Student: The target is a type II toxin-antitoxin system PemK/MazF family toxin from Leuconostoc: MRDEQVPEMKIYTVDIPYEDIPGSKYRPALVIGMRNGYINVLKITKEHDEKSKAIQDIYYKIEEWQEAGLKVQSYVDCHRTYNVSQDYILRNQPKGELTSKDKTKLFAFVHKLLKAGKIK

The starting binder is a nanobody, numbered sequentially along its chain: EVQLVESGGGLVQAGGSLRLSCAASGSGFRFAPVGWYRQAPGKQRVVVASIFSDGSTEYSNSVKGRFTISRDNAKNTVYLQMNSLKPEDTAVYYCWLGRLLQPAYWGQGTQVTVSS

In silico complex, binder last:
């Protein structure tokens, strides 16, 4: 897959490993780029209220989640990227895409986090 | 890969002006930070100017008041207006486009040479 073919800012349902325990779960994920032959994604989650304040501060609240193809209020987890195979993305269709409003706000949100040293 | 194509470089007398352009192919331009770095011979690449998704700008102290960055989202283009050019501004000027938690895209560069 050439770089211009990468479906940046589209949302796919992707198998994402759990951070703290064995196993994985299919969940929405936002395509942000490609590196070393893998598609890179950010996890999208509905699990916000039970996280620590520090974790809540690095979750971007999606404002137009219905228009993006999501079924419930969802958040972009901005602290960690995950790898997805190119073959998986090529064989599947996106479930949606962030709206222009959310794209603009997400870039600003990530910039603020990087500037404040809250993510790397 | 997204392509960034710089233009507008060249040879100019000290005190003169040049306008650099950088056209981006691909998605995400209007949502991402964009800007300019420069690299003088034998030196490290350093920031010149940046324009962010909220429209805010940042300039290095060496160019503040002389250079102006702007963007045209309809044309996917960022500009650098360079006034009151000095021999110290001689460098290859690189356009860059930021990404979410990924290495930026870089252009091939355009040479600016300011003669005394």
């Amino acid at each position: 897959m050439r770089d211009e073919q990468v479906p940046e800012m589209k949302i796919y349902t992707v198998d994402i490993p759990y951070e703290d325990i064995p196993g994985s779960k299919y969940r929405p994920a936002l395509v942000i780029g490609m590196r070393n032959g893998y598609i890179n994604v950010l996890k999208i989650t509905k699990e916000h209220d039970e996280k620590s304040k520090a974790i809540q501060d690095i979750y971007y609240k999606i404002e137009e989640w219905q228009e993006a193809g999501l079924k419930v209020q969802s958040y972009v987890d901005c602290h960690r990227t995950y790898n997805v195979s190119q073959d998986y993305i090529l064989r599947n269709q996106p479930k949606g895409e962030l709206t222009s409003k959310d794209k603009t706000k997400l870039f600003a949100f990530v910039h603020k986090l990087l500037k404040a040293g809250k993510i790397k | 890969e997204v392509q960034l194509v710089e233009s507008g470089g060249g040879l100019v007398q000290a005190g003169g002006s040049l306008r650099l352009s950088c056209a981006a192919s691909g998605s995400g331009f209007r949502f991402a930070p964009v800007g300019w770095y420069r690299q003088a011979p034998g030196k490290q690449r350093v920031v010149v100017a940046s324009i962010f998704s909220d429209g805010s700008t940042e300039y290095s102290n060496s160019v503040k008041g002389r250079f102006t960055i702007s963007r045209d989202n309809a044309k996917n283009t960022v500009y650098l207006q360079m006034n009151s050019l000095k021999p110290e501004d001689t460098a290859v000027y690189y356009c860059w486009l930021g990404r979410l938690l990924q290495p930026a895209y870089w252009g091939q560069g355009t040479q600016v040479t300011v003669s005394s």

Where do they meet?

Tutor: The nanobody's CDR1 lies against a target helix, at S100, K103, T104 and F107, and CDR2 meets H111 farther along. CDR3 reaches a hydrophobic patch including M9, I32, L42, L106 and V110, beside the polar R35 and N40. All structures and outcomes here are computed, not measured in experiments.

Student: One mutant combines F52->L in CDR2 with Q102->R in CDR3. F52 rests on the target's H111, and Q102 on its I32 and N40. What happens?

Tutor: It is a better predicted binder and becomes the reference. L52 touches both A108 and H111, while R102 lies along the target's I32, G33 and M34, hydrogen bonding to the backbone of I32 and M34. Arginine's reach and hydrogen-bond donors plausibly suit that strand, though the swaps share the credit.

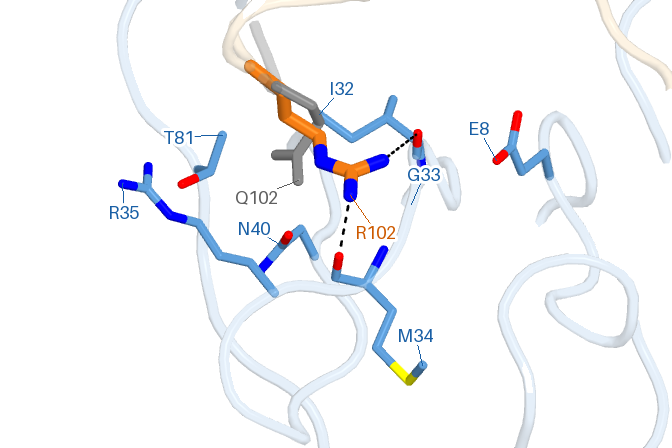
Q102->R near the target's I32, G33 and M34, with the old side chain gray, the new one orange and target residues blue. Dashes in these pictures mark polar contacts in a single prediction; a bond that most other predictions lack is treated as absent in the text.

Student: P33 in CDR1 sits against the target's F107. What about P33->G?

Tutor: Predicted affinity falls. The glycine makes no lasting contact, although the binder's D54 gains a salt bridge to K112. Removing the ring probably costs nonpolar packing and loosens the loop.

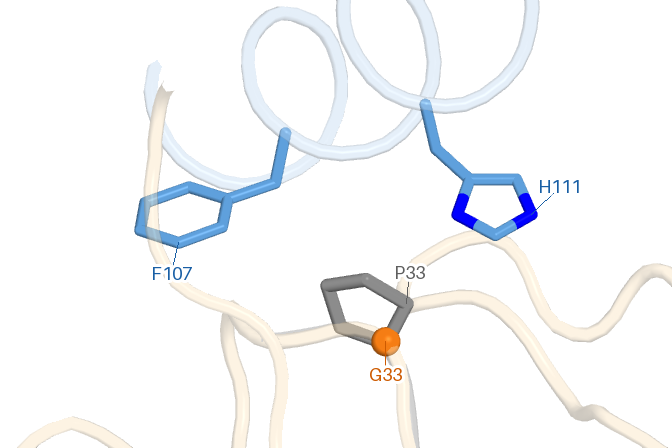
P33->G beside the target's F107 and H111.

Student: And F31->E? That CDR1 ring touches the target's S100, K103 and F107.

Tutor: The mutant ranks worse. E31 hydrogen bonds to S100 and still meets K103 and F107, but a carboxylate is likely a poor substitute for a ring against F107.

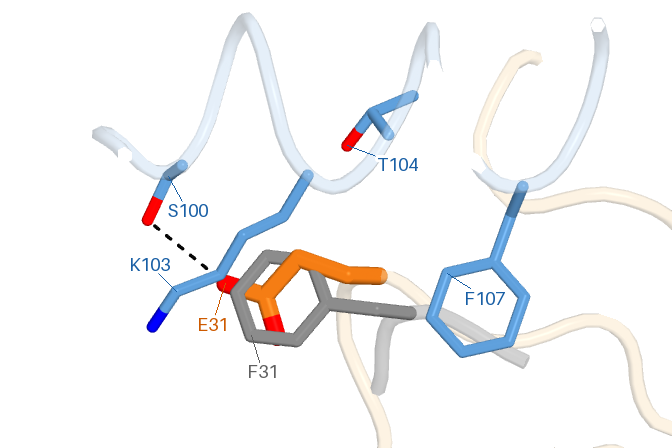
F31->E with the target's S100, K103, T104 and F107.

Student: S50 in CDR2 only grazes the target's H111. How does S50->Y fare?

Tutor: It underperforms in silico. Y50 hydrogen bonds to H111 and K115, but the binder loses L52's contact with A108, E58's packing on K115 and R102's bond to M34. The bulky ring may displace the existing fit.

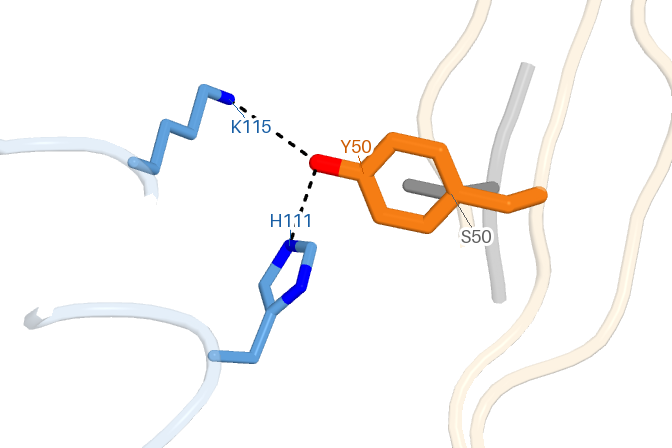
S50->Y next to the target's H111 and K115.

Student: Take S53->N with R102->H. The CDR2 serine brushes the target's T104, and the arginine holds the backbone of I32 and M34.

Tutor: That is a predicted loss. N53 bonds to the backbone of T104, and H102 to N40, but the arginine's backbone bonds disappear. Histidine may be too short to make them, although either swap could be responsible.

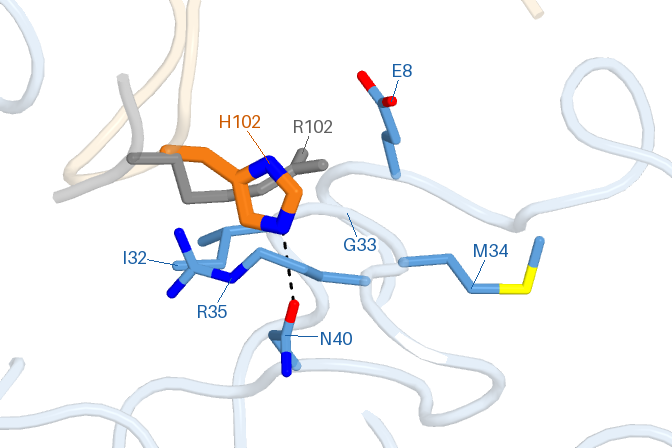
R102->H among the target's I32, G33, M34, R35 and N40.

Student: What about L101->F with R102->G? Besides the arginine's grip on the strand, this changes a leucine nestled against the target's L42, C78, T81, V110 and I119.

Tutor: Predicted affinity falls sharply. F101 keeps L42, T81 and I119 and adds I32, but leaves C78 and V110, while G102 holds nothing steadily. Losing the backbone bonds is a likely cost, so phenylalanine cannot be judged separately.

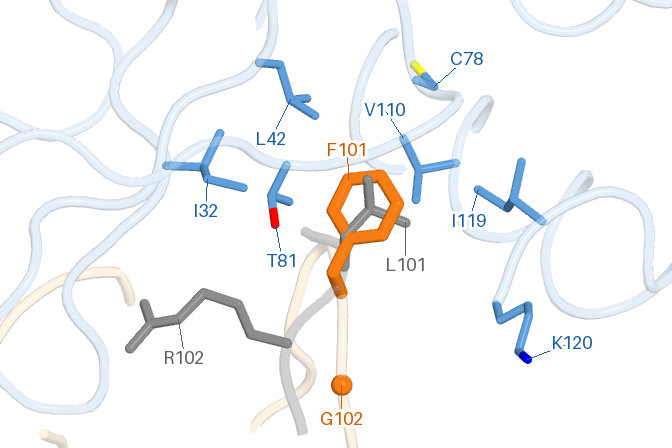
L101->F and R102->G near the target's I32, L42, C78, T81, V110 and I119.

Student: Suppose the only swap is R102->Y, replacing that same partner of the target's I32 and M34.

Tutor: It is a much poorer predicted binder. Y102 lies against I32, R35 and N40 and hydrogen bonds to N40, yet makes neither backbone bond. This suggests that bulk and a bond to N40 cannot replace arginine's hold on the strand.

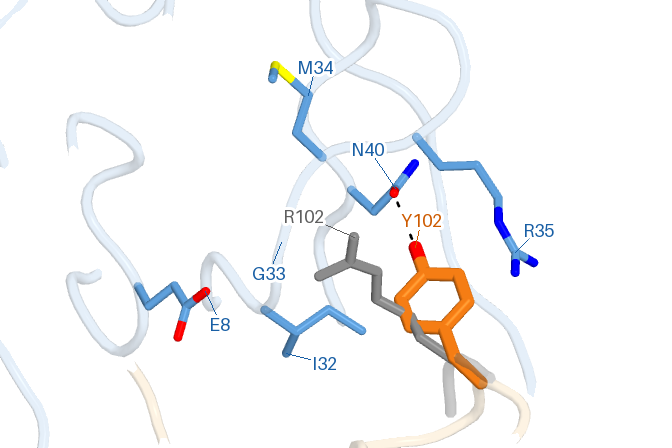
R102->Y with the target's I32, G33, M34, R35 and N40.

Student: How about P33->D with G98->W? The proline leans on the target's F107, which the CDR3 glycine just skims.

Tutor: The pair ranks far worse, and no reliable binding pose emerges. A charge beside F107 or crowding by tryptophan could each be the cause.

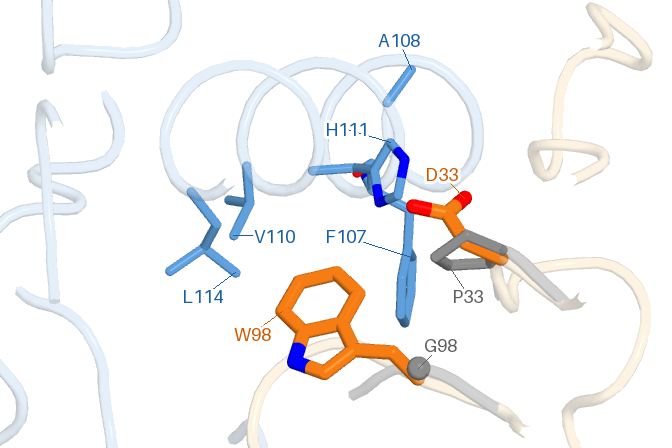
G98->W and P33->D, laid onto the reference pose, near the target's F107, V110 and H111.

Student: P103 in CDR3 has only a glancing contact with the target's R35. What does P103->L do?

Tutor: It brings a large predicted loss. L103 finds no stable partner, and the binder's L101 loses V110, while L52 and E58 also lose packing. Proline may matter by shaping CDR3.

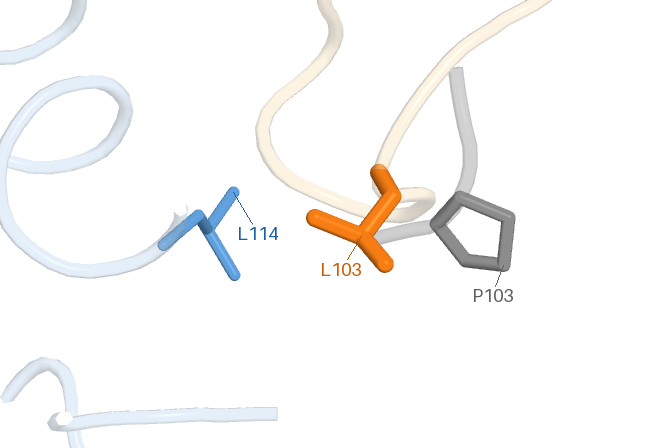
P103->L near the target's L114, with the old binder laid onto the new pose.

Student: Consider E58->W with L100->V. E58 in CDR2 forms a salt bridge with the target's K115, and L100 in CDR3 sits among its M9, I32, L106, F107 and V110.

Tutor: This mutant underperforms badly in silico and has no trustworthy pose. Tryptophan cannot form the salt bridge, and valine may underfill the hydrophobic patch, but their effects are not separated.

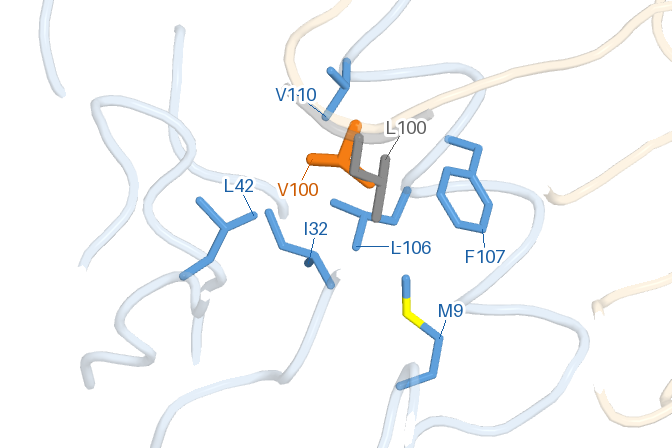
L100->V amid the target's M9, I32, L42, L106, F107 and V110.

Student: And F31->I with S53->Y? The ring covers the target's S100, K103 and F107, while the serine lightly meets T104.

Tutor: Predicted affinity drops steeply, and the placement is too uncertain to read contacts. Isoleucine lacks the flat aromatic face, and tyrosine may crowd the helix; either could contribute.

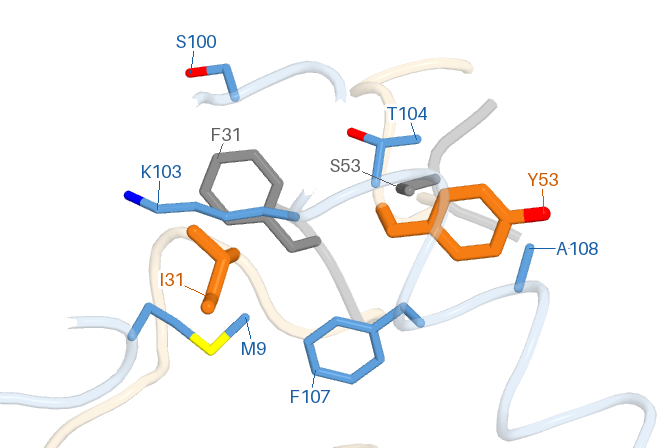
F31->I and S53->Y by the target's S100, K103, T104, F107 and A108.

Student: What if F31->G joins P103->L, removing both the ring on the target's helix and the proline near its R35?

Tutor: The result is a far poorer predicted binder, without a dependable pose. P103->L already carries a large predicted penalty alone, so this says little about the glycine.

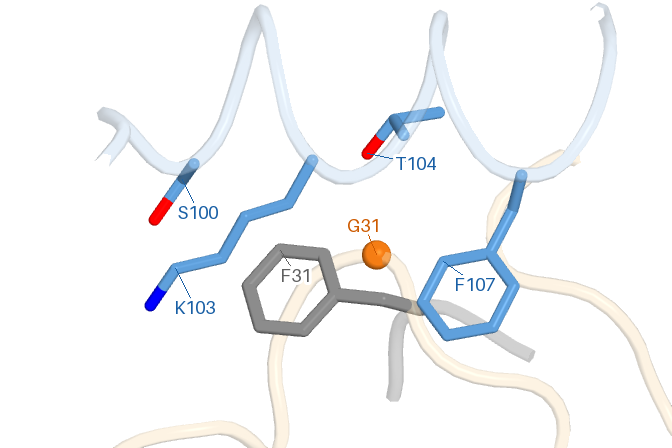
F31->G opposite the target's S100, K103, T104 and F107.

Student: L52 spans the target's A108 and H111. How does L52->G compare?

Tutor: It ranks much worse. G52 has no persistent contact, which suggests that this stretch of helix needs a nonpolar side chain covering it.

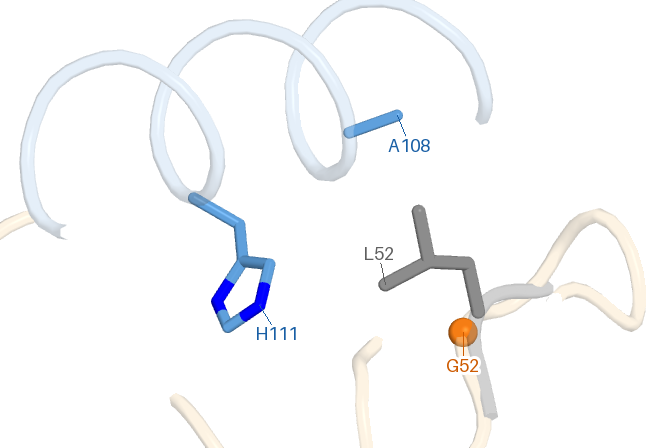
L52->G facing the target's A108 and H111.

Student: And F31->G alone, taking the ring off the target's S100, K103 and F107?

Tutor: That gives a large predicted loss, with no convincing pose. Since glutamate also ranks below phenylalanine here, the ring looks like an anchor.

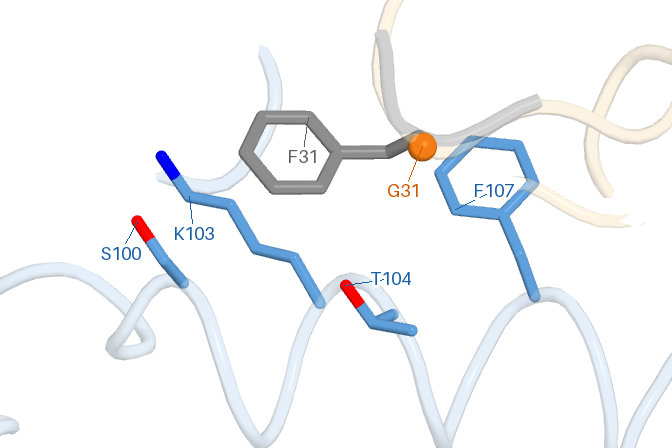
F31->G, laid onto the reference pose, with the target's S100, K103, T104 and F107.

Student: What comes of P33->V, at the proline resting on the target's F107?

Tutor: Predicted affinity rises, and this becomes the reference. V33 touches H111 instead, though the binder's A32 loses F107 and R102 stops packing against M34. Unlike glycine or aspartate, valine keeps a compact nonpolar side chain here, which may explain the gain.

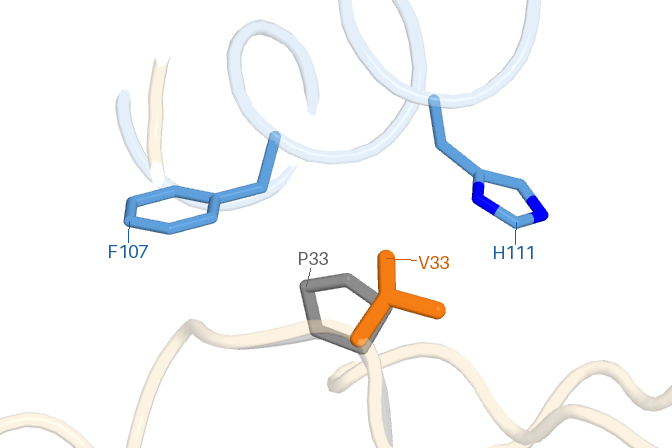
P33->V near the target's F107 and H111.

Student: On that reference, what about S53->G, where the serine scarcely reaches the target's T104?

Tutor: It outperforms the reference in silico and is kept. G53 still only brushes T104, but the binder's A32 regains F107. Glycine may let the loops settle against the helix, though the contacts do not establish why.

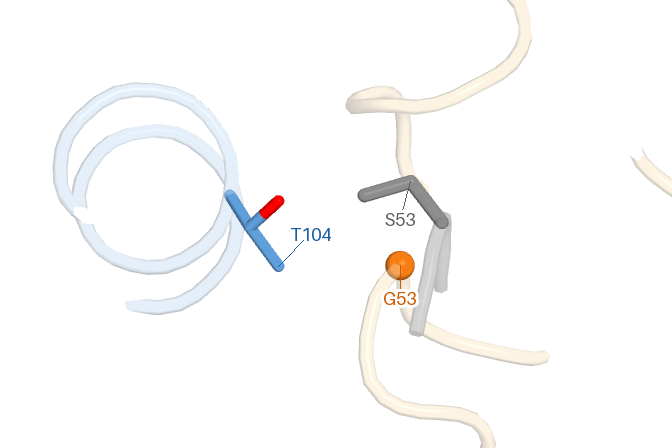
S53->G beside the target's T104.

Student: Which design is best overall?

Tutor: The one carrying P33->V, F52->L, S53->G and Q102->R. It ranks far better than the start, with a confidently predicted interface: EVQLVESGGGLVQAGGSLRLSCAASGSGFRFAVVGWYRQAPGKQRVVVASILGDGSTEYSNSVKGRFTISRDNAKNTVYLQMNSLKPEDTAVYYCWLGRLLRPAYWGQGTQVTVSS

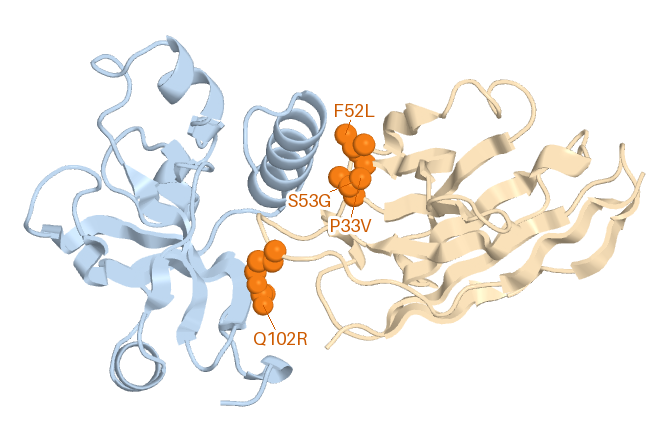
The final complex, with the target pale blue, the binder pale orange and side chains that differ from the start as orange spheres.

Student: So what does this target want from a binder?

Tutor: The predictions favor nonpolar cover along its helix: the binder's aromatic F31 against K103 and F107, a compact V33 against H111, and L52 against A108, with glycine at 53. In CDR3, they favor R102 bonding to the target's I32 and M34 backbone, followed by proline at 103.

The best design also keeps L100 and L101 in the hydrophobic patch and E58 paired with the target's K115, although none of these is changed in isolation.

In the binder, the predictions argue against glycine at 31, 33 or 52, glutamate at 31, tyrosine at 50 or 102, and leucine at 103. New hydrogen bonds do not appear to repay the loss of existing packing or of the arginine's backbone grip.